A lone tryptophan sits on a helix of the enamine deaminase RidA from Actinomycetes, at one side of a site built largely from strands and loops. Here an 88-residue minibinder meets that site, and each candidate is compared with the best design so far, called the reference. All structures and binding effects are computed, not measured.

The target: MRLVFLAGACPLEKDGTTAAVGDYAGQAAKCIETLREALREVGATLEDVVNTRVLVASSQRSDLVAVWEIVKDAFGDHDVPSTLMGVTVLGYEDQLVEIEAIAAVSD

The starting binder: DYYYMSVSKKNLRKYTKKFIKLLYPVMKQEGDPDADKVLALIDKLDGMSKEELFALNEKVIAKLRAYAERFEAEGKDNEYAKVKKVNN

Folding the sequences together gives this model.
């Protein structure tokens, strides 16, 4: 078993601009798309994820819940140790969501 | 700032144990004097609360990540972990 530490998945379009500006759930969905692609590049899927950290740029619990529902639905029955954190600001302009993950890849 | 944990206590214990078992040989290889103390925590997992298990899991993951980042920066081979940047 080998661990892959996936640096945070950001909700960016191909041109580097932030997708779904002002839309917490939309950005969460975009982060999940980005995470799936990164996992595929290392021969993994969401089923191989063993830890997540979900960062949300908000002080409002409702925004955190909206993001979490998207993430939870994407993982389905896969019960992964996860944290959900409200933060003041994220690195990209208009960024509201970031998802860090750790995958376990079989050799 | 932790608002939410979504995992069962059983799974949190399972993953924490797996991460400790991965961390121990790396700590031994690197001469970390706390390696045996960390391994001994496995015997204490059943007695920990969910909050204690979560805190321990985070500490073990942080140490694994620090080793992985250091090895990558130093150009050292390692077979237990790598860091991957995520692109859009």
């Amino acid at each position: 078993m080998r661990l892959v530490f996936l640096a945070g998945a950001c909700p960016l379009e191909k041109d580097g601009t932030t997708a779904a500006v002002g839309d917490y759930a939309g950005q969460a969905a975009k982060c999940i798309e980005t995470l799936r692609e990164a996992l595929r590049e290392v021969g993994a899927t969401l089923e191989d994820v063993v830890n997540t950290r979900v960062l949300v740029a908000s002080s409002q619990r409702s925004d955190l819940v909206a993001v979490w529902e998207i993430v939870k639905d994407a993982f389905g029955d896969h019960d992964v140790p996860s944290t959900l954190m409200g933060v003041t600001v994220l690195g990209y302009e208009d960024q509201l969501v970031e998802i860090e993950a750790i995958a376990a890849v079989s050799d | 700032d932790y608002y939410y944990m979504s995992v069962s206590k059983k799974n949190l214990r399972k993953y924490t144990k797996k991460f400790i078992k991965l961390l121990y040989p790396v700590m031994k290889q690197e001469g970390d004097p706390d390696a045996d103390k960390v391994l001994a925590l496995i015997d204490k997992l059943d007695g920990m609360s969910k909050e204690e298990l979560f805190a321990l899991n985070e500490k073990v993951i942080a140490k694994l990540r620090a080793y992985a980042e250091r090895f990558e920066a130093e150009g050292k081979d390692n077979e237990y972990a790598k860091v991957k940047k995520v692109n859009n």

The first candidate changes Met5 to Thr in the binder's first strand and Glu79 to Met in a loop, and predicted binding holds level. Old and new side chains alike only graze the target, at Ser82 and Arg2 respectively, so there is probably little to gain or lose. The start remains the reference.

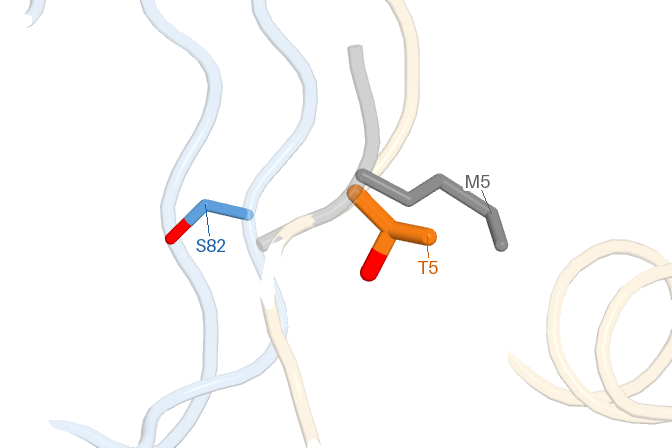
Met5 to Thr beside target Ser82, with the old side chain gray, the new one orange and target residues blue. Throughout, dashed lines are the polar contacts of just the one model drawn; the discussion ignores those that don't recur across predictions.

Arg65 to Glu in the third helix, with Lys84 to Leu in the second strand, also leaves predicted binding about the same. Position 65 rests on target Phe5 with either charge. Leu84 gives up a salt bridge to target Glu41 but keeps the backbone hydrogen bonds to Phe5 and Ala7, which may matter more. Neither mutation is kept.

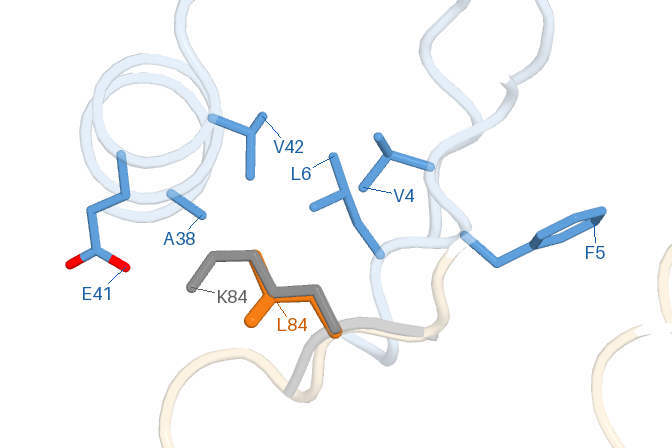
Lys84 to Leu among target Val4, Phe5, Leu6 and Glu41.

Combining Met5 to Arg, Leu12 to Phe and Ile61 to Leu gives an equivalent predicted binder, which is set aside. In the first helix, Phe12 still covers target Pro81, and in the third, Leu61 still meets target Asn51 and Ile102. Both swaps preserve hydrophobic contact, while Arg5 hardly reaches the target.

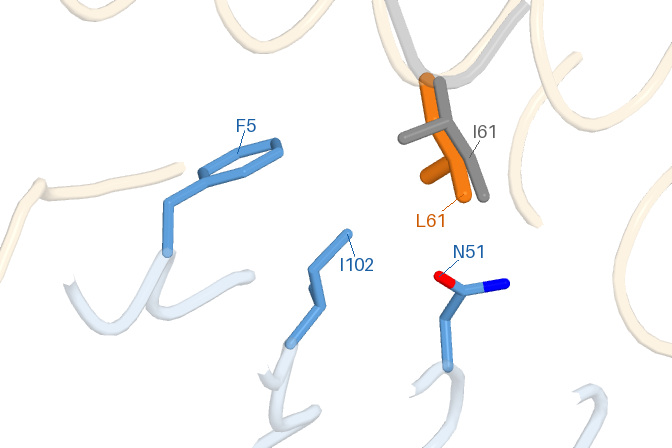
Ile61 to Leu near target Phe5, Asn51 and Ile102.

With Ser6 to Thr in the first strand and Asn11 to Ser in the first helix, modelled binding is essentially unchanged, and the reference stays. Thr6 loses touch with target Trp68. Ser11 still hydrogen bonds to target Asp79, though no longer to its backbone.

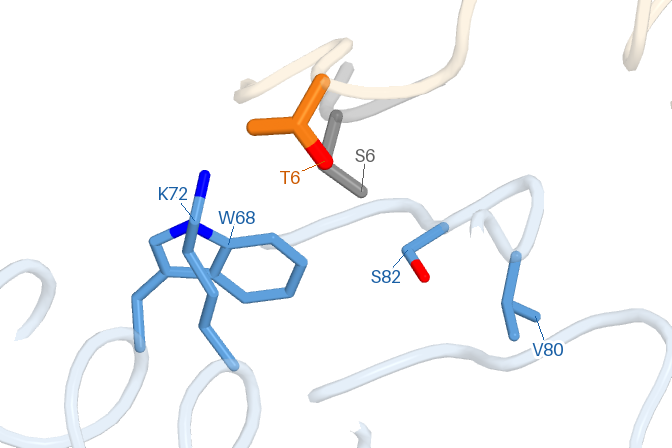
Ser6 to Thr near target Trp68, Val80 and Ser82.

Ile61 to Trp together with Arg65 to Ile is predicted to weaken binding greatly and is dropped. The original residues lie against target Asn51, Ile102 and Phe5, but the candidate cannot be placed reliably, leaving no new contacts to interpret. Tryptophan may be too bulky here, though either mutation could be responsible.

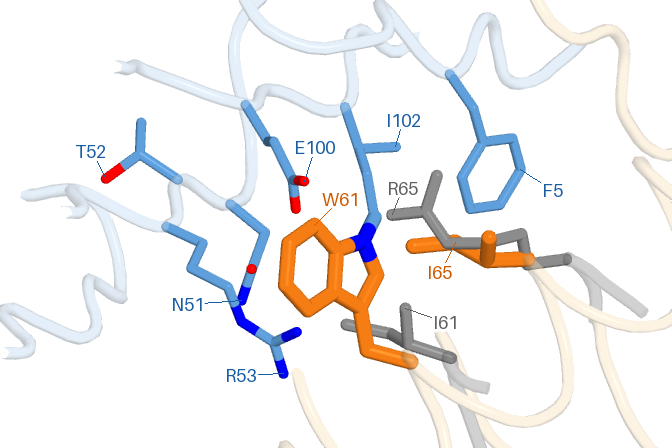
Ile61 to Trp and Arg65 to Ile, with target Phe5, Asn51 and Ile102.

Asp1 to Ser at the binder's N terminus and Lys18 to Leu in the first helix are together predicted to strengthen binding. Ser1 makes a backbone hydrogen bond with target Gly86, which Asp only brushes. Leu18 reaches target Met1, whereas Lys has no lasting partner. Longer backbone pairing and added hydrophobic contact could both contribute, and this candidate becomes the reference.

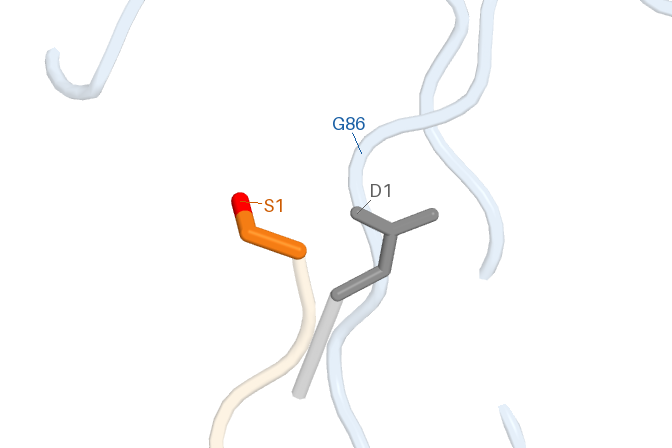
Asp1 to Ser beside target Gly86.

Tyr4 to His in the first strand, plus the loop mutations Tyr80 to Asp and Asn88 to Met, makes little predicted difference and is not kept. Met88 settles against target Leu6 through Ala9 and Ala38, but Asp80 loses the backbone hydrogen bond to target Leu3. The two effects may cancel, with position 4 marginal either way.

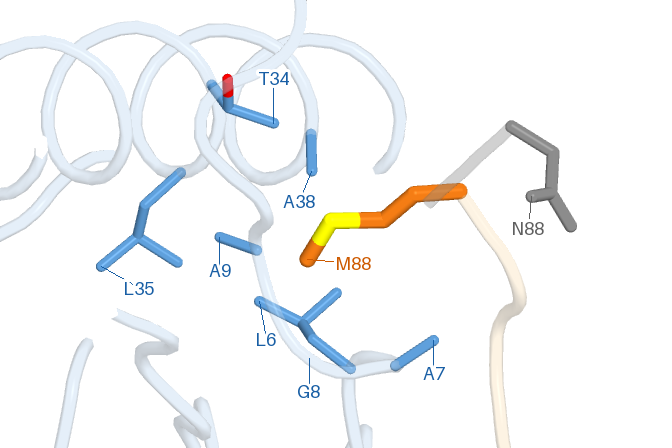
Asn88 to Met near target Leu6, Ala9 and Ala38, with the old binder laid onto the new pose.

Changing Tyr15 to Met in the first helix and Leu64 to His in the third leaves the design about as likely to bind, by the model. Met15 keeps tyrosine's contacts with target Val50 and Pro81, suggesting that a flexible hydrophobic chain can replace the ring. His64 leans on target Leu3. The reference stands.

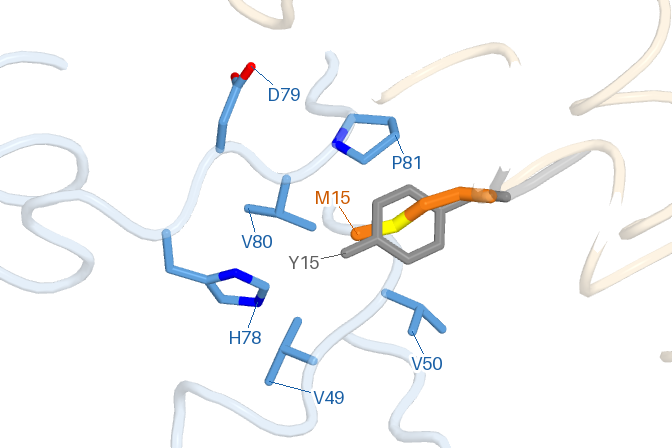
Tyr15 to Met against target Val50 and Pro81.

Asn11 to Ser returns alongside Asn87 to Lys in the binder's tail, with no clear shift in predicted binding. Ser11 again hydrogen bonds to target Asp79. Lys87 trades hydrogen bonds to the backbone of target Gly8 and Cys10 for contact with target Leu12, apparently an even exchange. Neither is adopted.

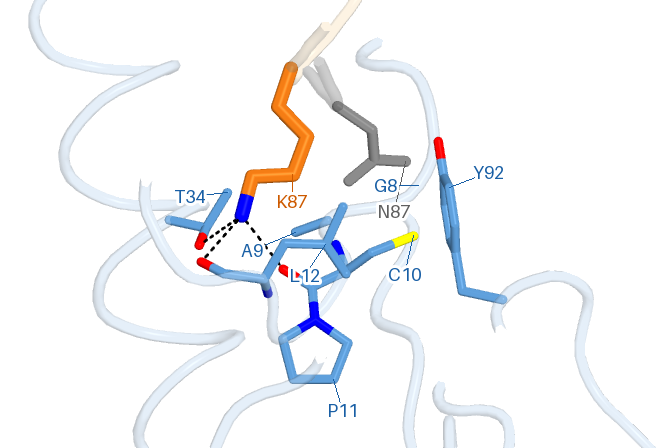
Asn87 to Lys near target Gly8, Cys10 and Leu12.

Tyr3 to Asp, Leu12 to Gly and Asn87 to Phe make a poorer predicted binder, which is discarded. In the first strand, Asp3 loses tyrosine's hold on target Arg61 and Leu64 and its backbone bond to Leu84. Gly12 has no side chain to offer target Pro81, and Phe87 forfeits asparagine's hydrogen bonds. Any of these losses could account for the decline.

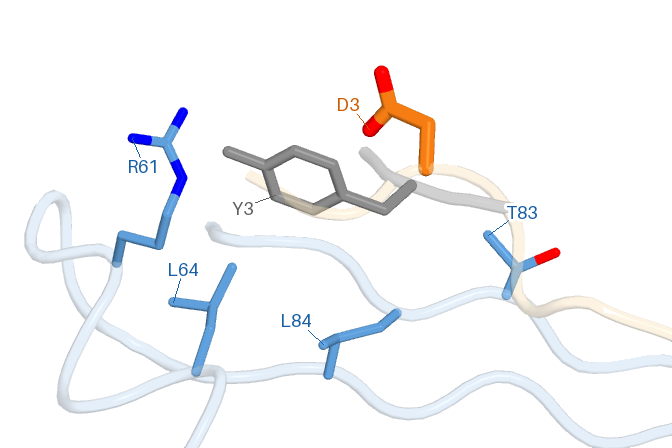
Tyr3 to Asp near target Arg61, Leu64 and Leu84.

Ile61 to Arg, paired with Lys82 to Leu in the second strand, is predicted to be neutral, so the reference holds. Arg61 keeps the packing on target Asn51 and Ile102 and adds a hydrogen bond to Asn51. Leu82 removes a positive charge near target Arg2 while preserving the backbone pairing. Small losses elsewhere may offset these apparent gains.

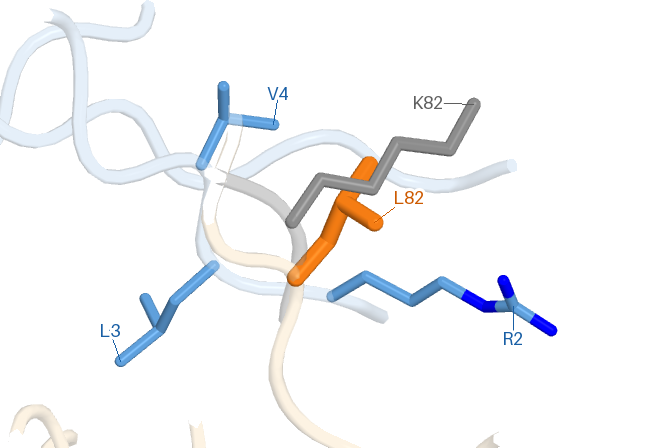
Lys82 to Leu beside target Arg2, Leu3 and Val4.

Leu12 to Phe with Lys82 to Tyr is predicted to diminish binding and is not retained. The local contacts do not explain why: Phe12 stays on target Pro81, and Tyr82 keeps its backbone bonds while touching target Val4. Farther away, binder Ser1 loses its bond to target Gly86. Since an earlier candidate tolerates Phe12, suspicion falls on Tyr82 or the combination.

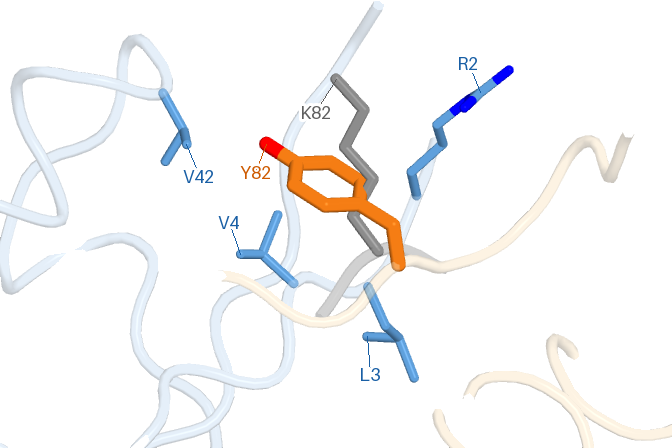
Lys82 to Tyr beside target Arg2, Val4 and Val42.

Leu22 to Tyr in the first helix, Ala68 to Thr in the third and Tyr80 to Phe yield a better predicted binder. Tyr22 keeps leucine's contact with target Leu3, extends to Arg2 and hydrogen bonds to the backbone of Met1. Thr68 and Phe80 retain their predecessors' contacts with target Phe5 and Leu3. Tyrosine's reach and hydroxyl offer a plausible explanation, though no candidate isolates them. All three mutations enter the reference.

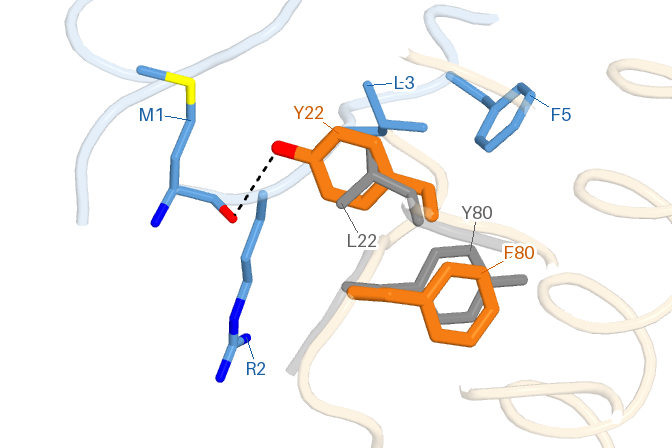
Leu22 to Tyr and Tyr80 to Phe around target Met1, Arg2 and Leu3.

After Ser1 to Trp, Met5 to Leu and Tyr15 to Leu, the design is far less likely to bind, by the model. Trp1 loses the backbone bond to target Gly86. Leu5 loses another to target Ser82, along with the packing that Met5 now makes on Trp68 and Leu84. Leu15 keeps target Val50 and Pro81 but lets go of Val80. A loosened first strand may be much of the problem, and the reference is unchanged.

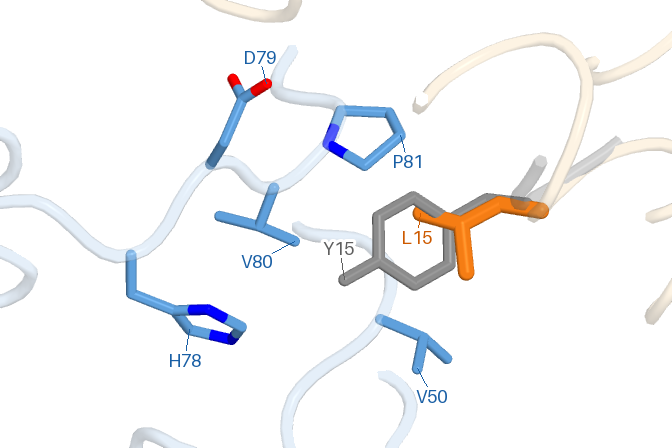
Tyr15 to Leu near target Val50, Val80 and Pro81.

Reverting Phe80 to Tyr while changing Ala81 to Val in the second strand is predicted to boost binding. Position 80 keeps its backbone bond to target Leu3, and Val81 touches only target Phe5, where Ala also touches Leu3. These contacts hardly explain the gain. Valine's preference for strands may help, as may new packing elsewhere on target Leu64, Thr83 and Leu84. Both mutations are carried forward.

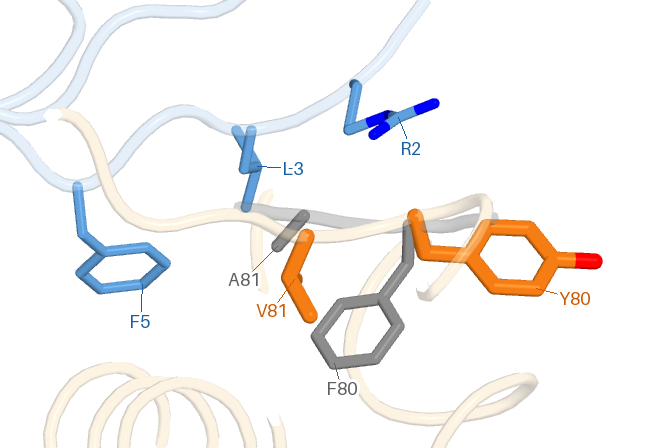
Ala81 to Val and Phe80 to Tyr beside target Arg2, Leu3 and Phe5.

Tyr22 to Ile with Lys82 to Thr scarcely moves predicted binding, and neither is kept. Ile22 loses the hydrogen bond to target Met1 but still lies against Met1 and Leu3, so that bond may be dispensable. Thr82 keeps the backbone pairing and removes the like charge near target Arg2, although binder Asp77 loses its salt bridge to that arginine.

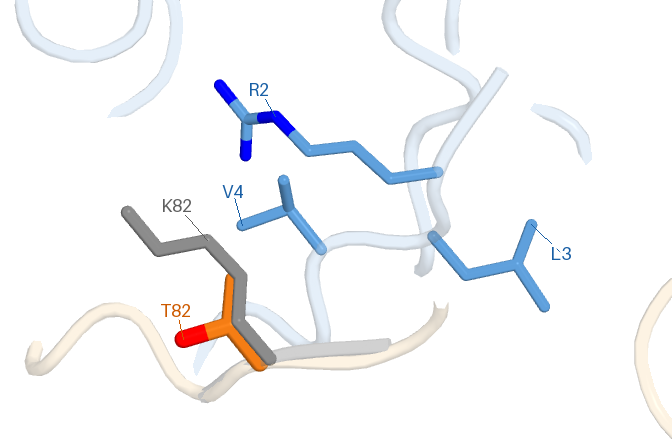
Lys82 to Thr beside target Arg2, Leu3 and Val4.

Ser8 to His in a loop, with Tyr15 to Ile and Leu18 to Trp, is predicted to weaken binding sharply and is rejected. His8 loses serine's side-chain hydrogen bond to target Asp79. Both helix positions lose target Val50, with Trp18 lying instead on Met1, Leu3 and Ala104. Uncovering Val50 and loosening the polar contact may both be costly.

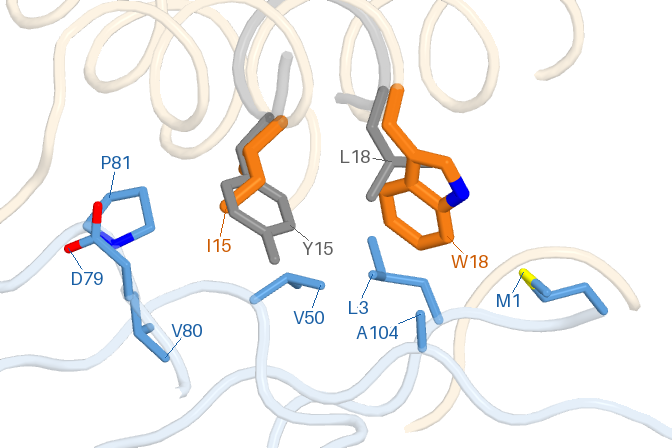
Tyr15 to Ile and Leu18 to Trp near target Met1, Val50 and Pro81.

The best design is therefore the candidate that introduces Val81, a far better predicted binder than the start. It carries Asp1 to Ser, Lys18 to Leu, Leu22 to Tyr, Ala68 to Thr and Ala81 to Val.

Its sequence: SYYYMSVSKKNLRKYTKLFIKYLYPVMKQEGDPDADKVLALIDKLDGMSKEELFALNEKVIAKLRAYTERFEAEGKDNEYVKVKKVNN

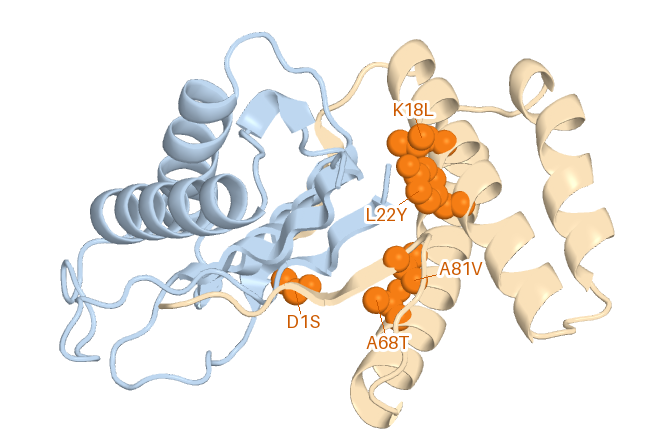
The final complex, with the target pale blue, the binder pale orange and side chains that differ from the start as orange spheres.

Against this target, the predictions favor backbone pairing on both sides of the site: the binder's first strand along target Ser82 to Leu84, beside Trp68, and binder positions 80 to 84 along target Leu3 to Ala7. Ser suits binder position 1 and Val suits 81, while 82 accepts Lys, Leu or Thr.

Between the strands, they favor hydrophobic cover for target Leu3, Val50, Pro81 and Ile102. The binder supplies it with Leu at 12 and 18, Tyr or Met at 15, Phe at 19, Tyr or Ile at 22, and Ile, Leu or the long chain of Arg at 61. Small polar residues at binder positions 8 and 11 suit target Asp79.

The choices to avoid, each seen only alongside other mutations, are Trp at binder positions 1, 18 or 61, Leu or Ile at 15, Tyr at 82, and contact-stripping swaps such as Asp at 3 or Gly at 12.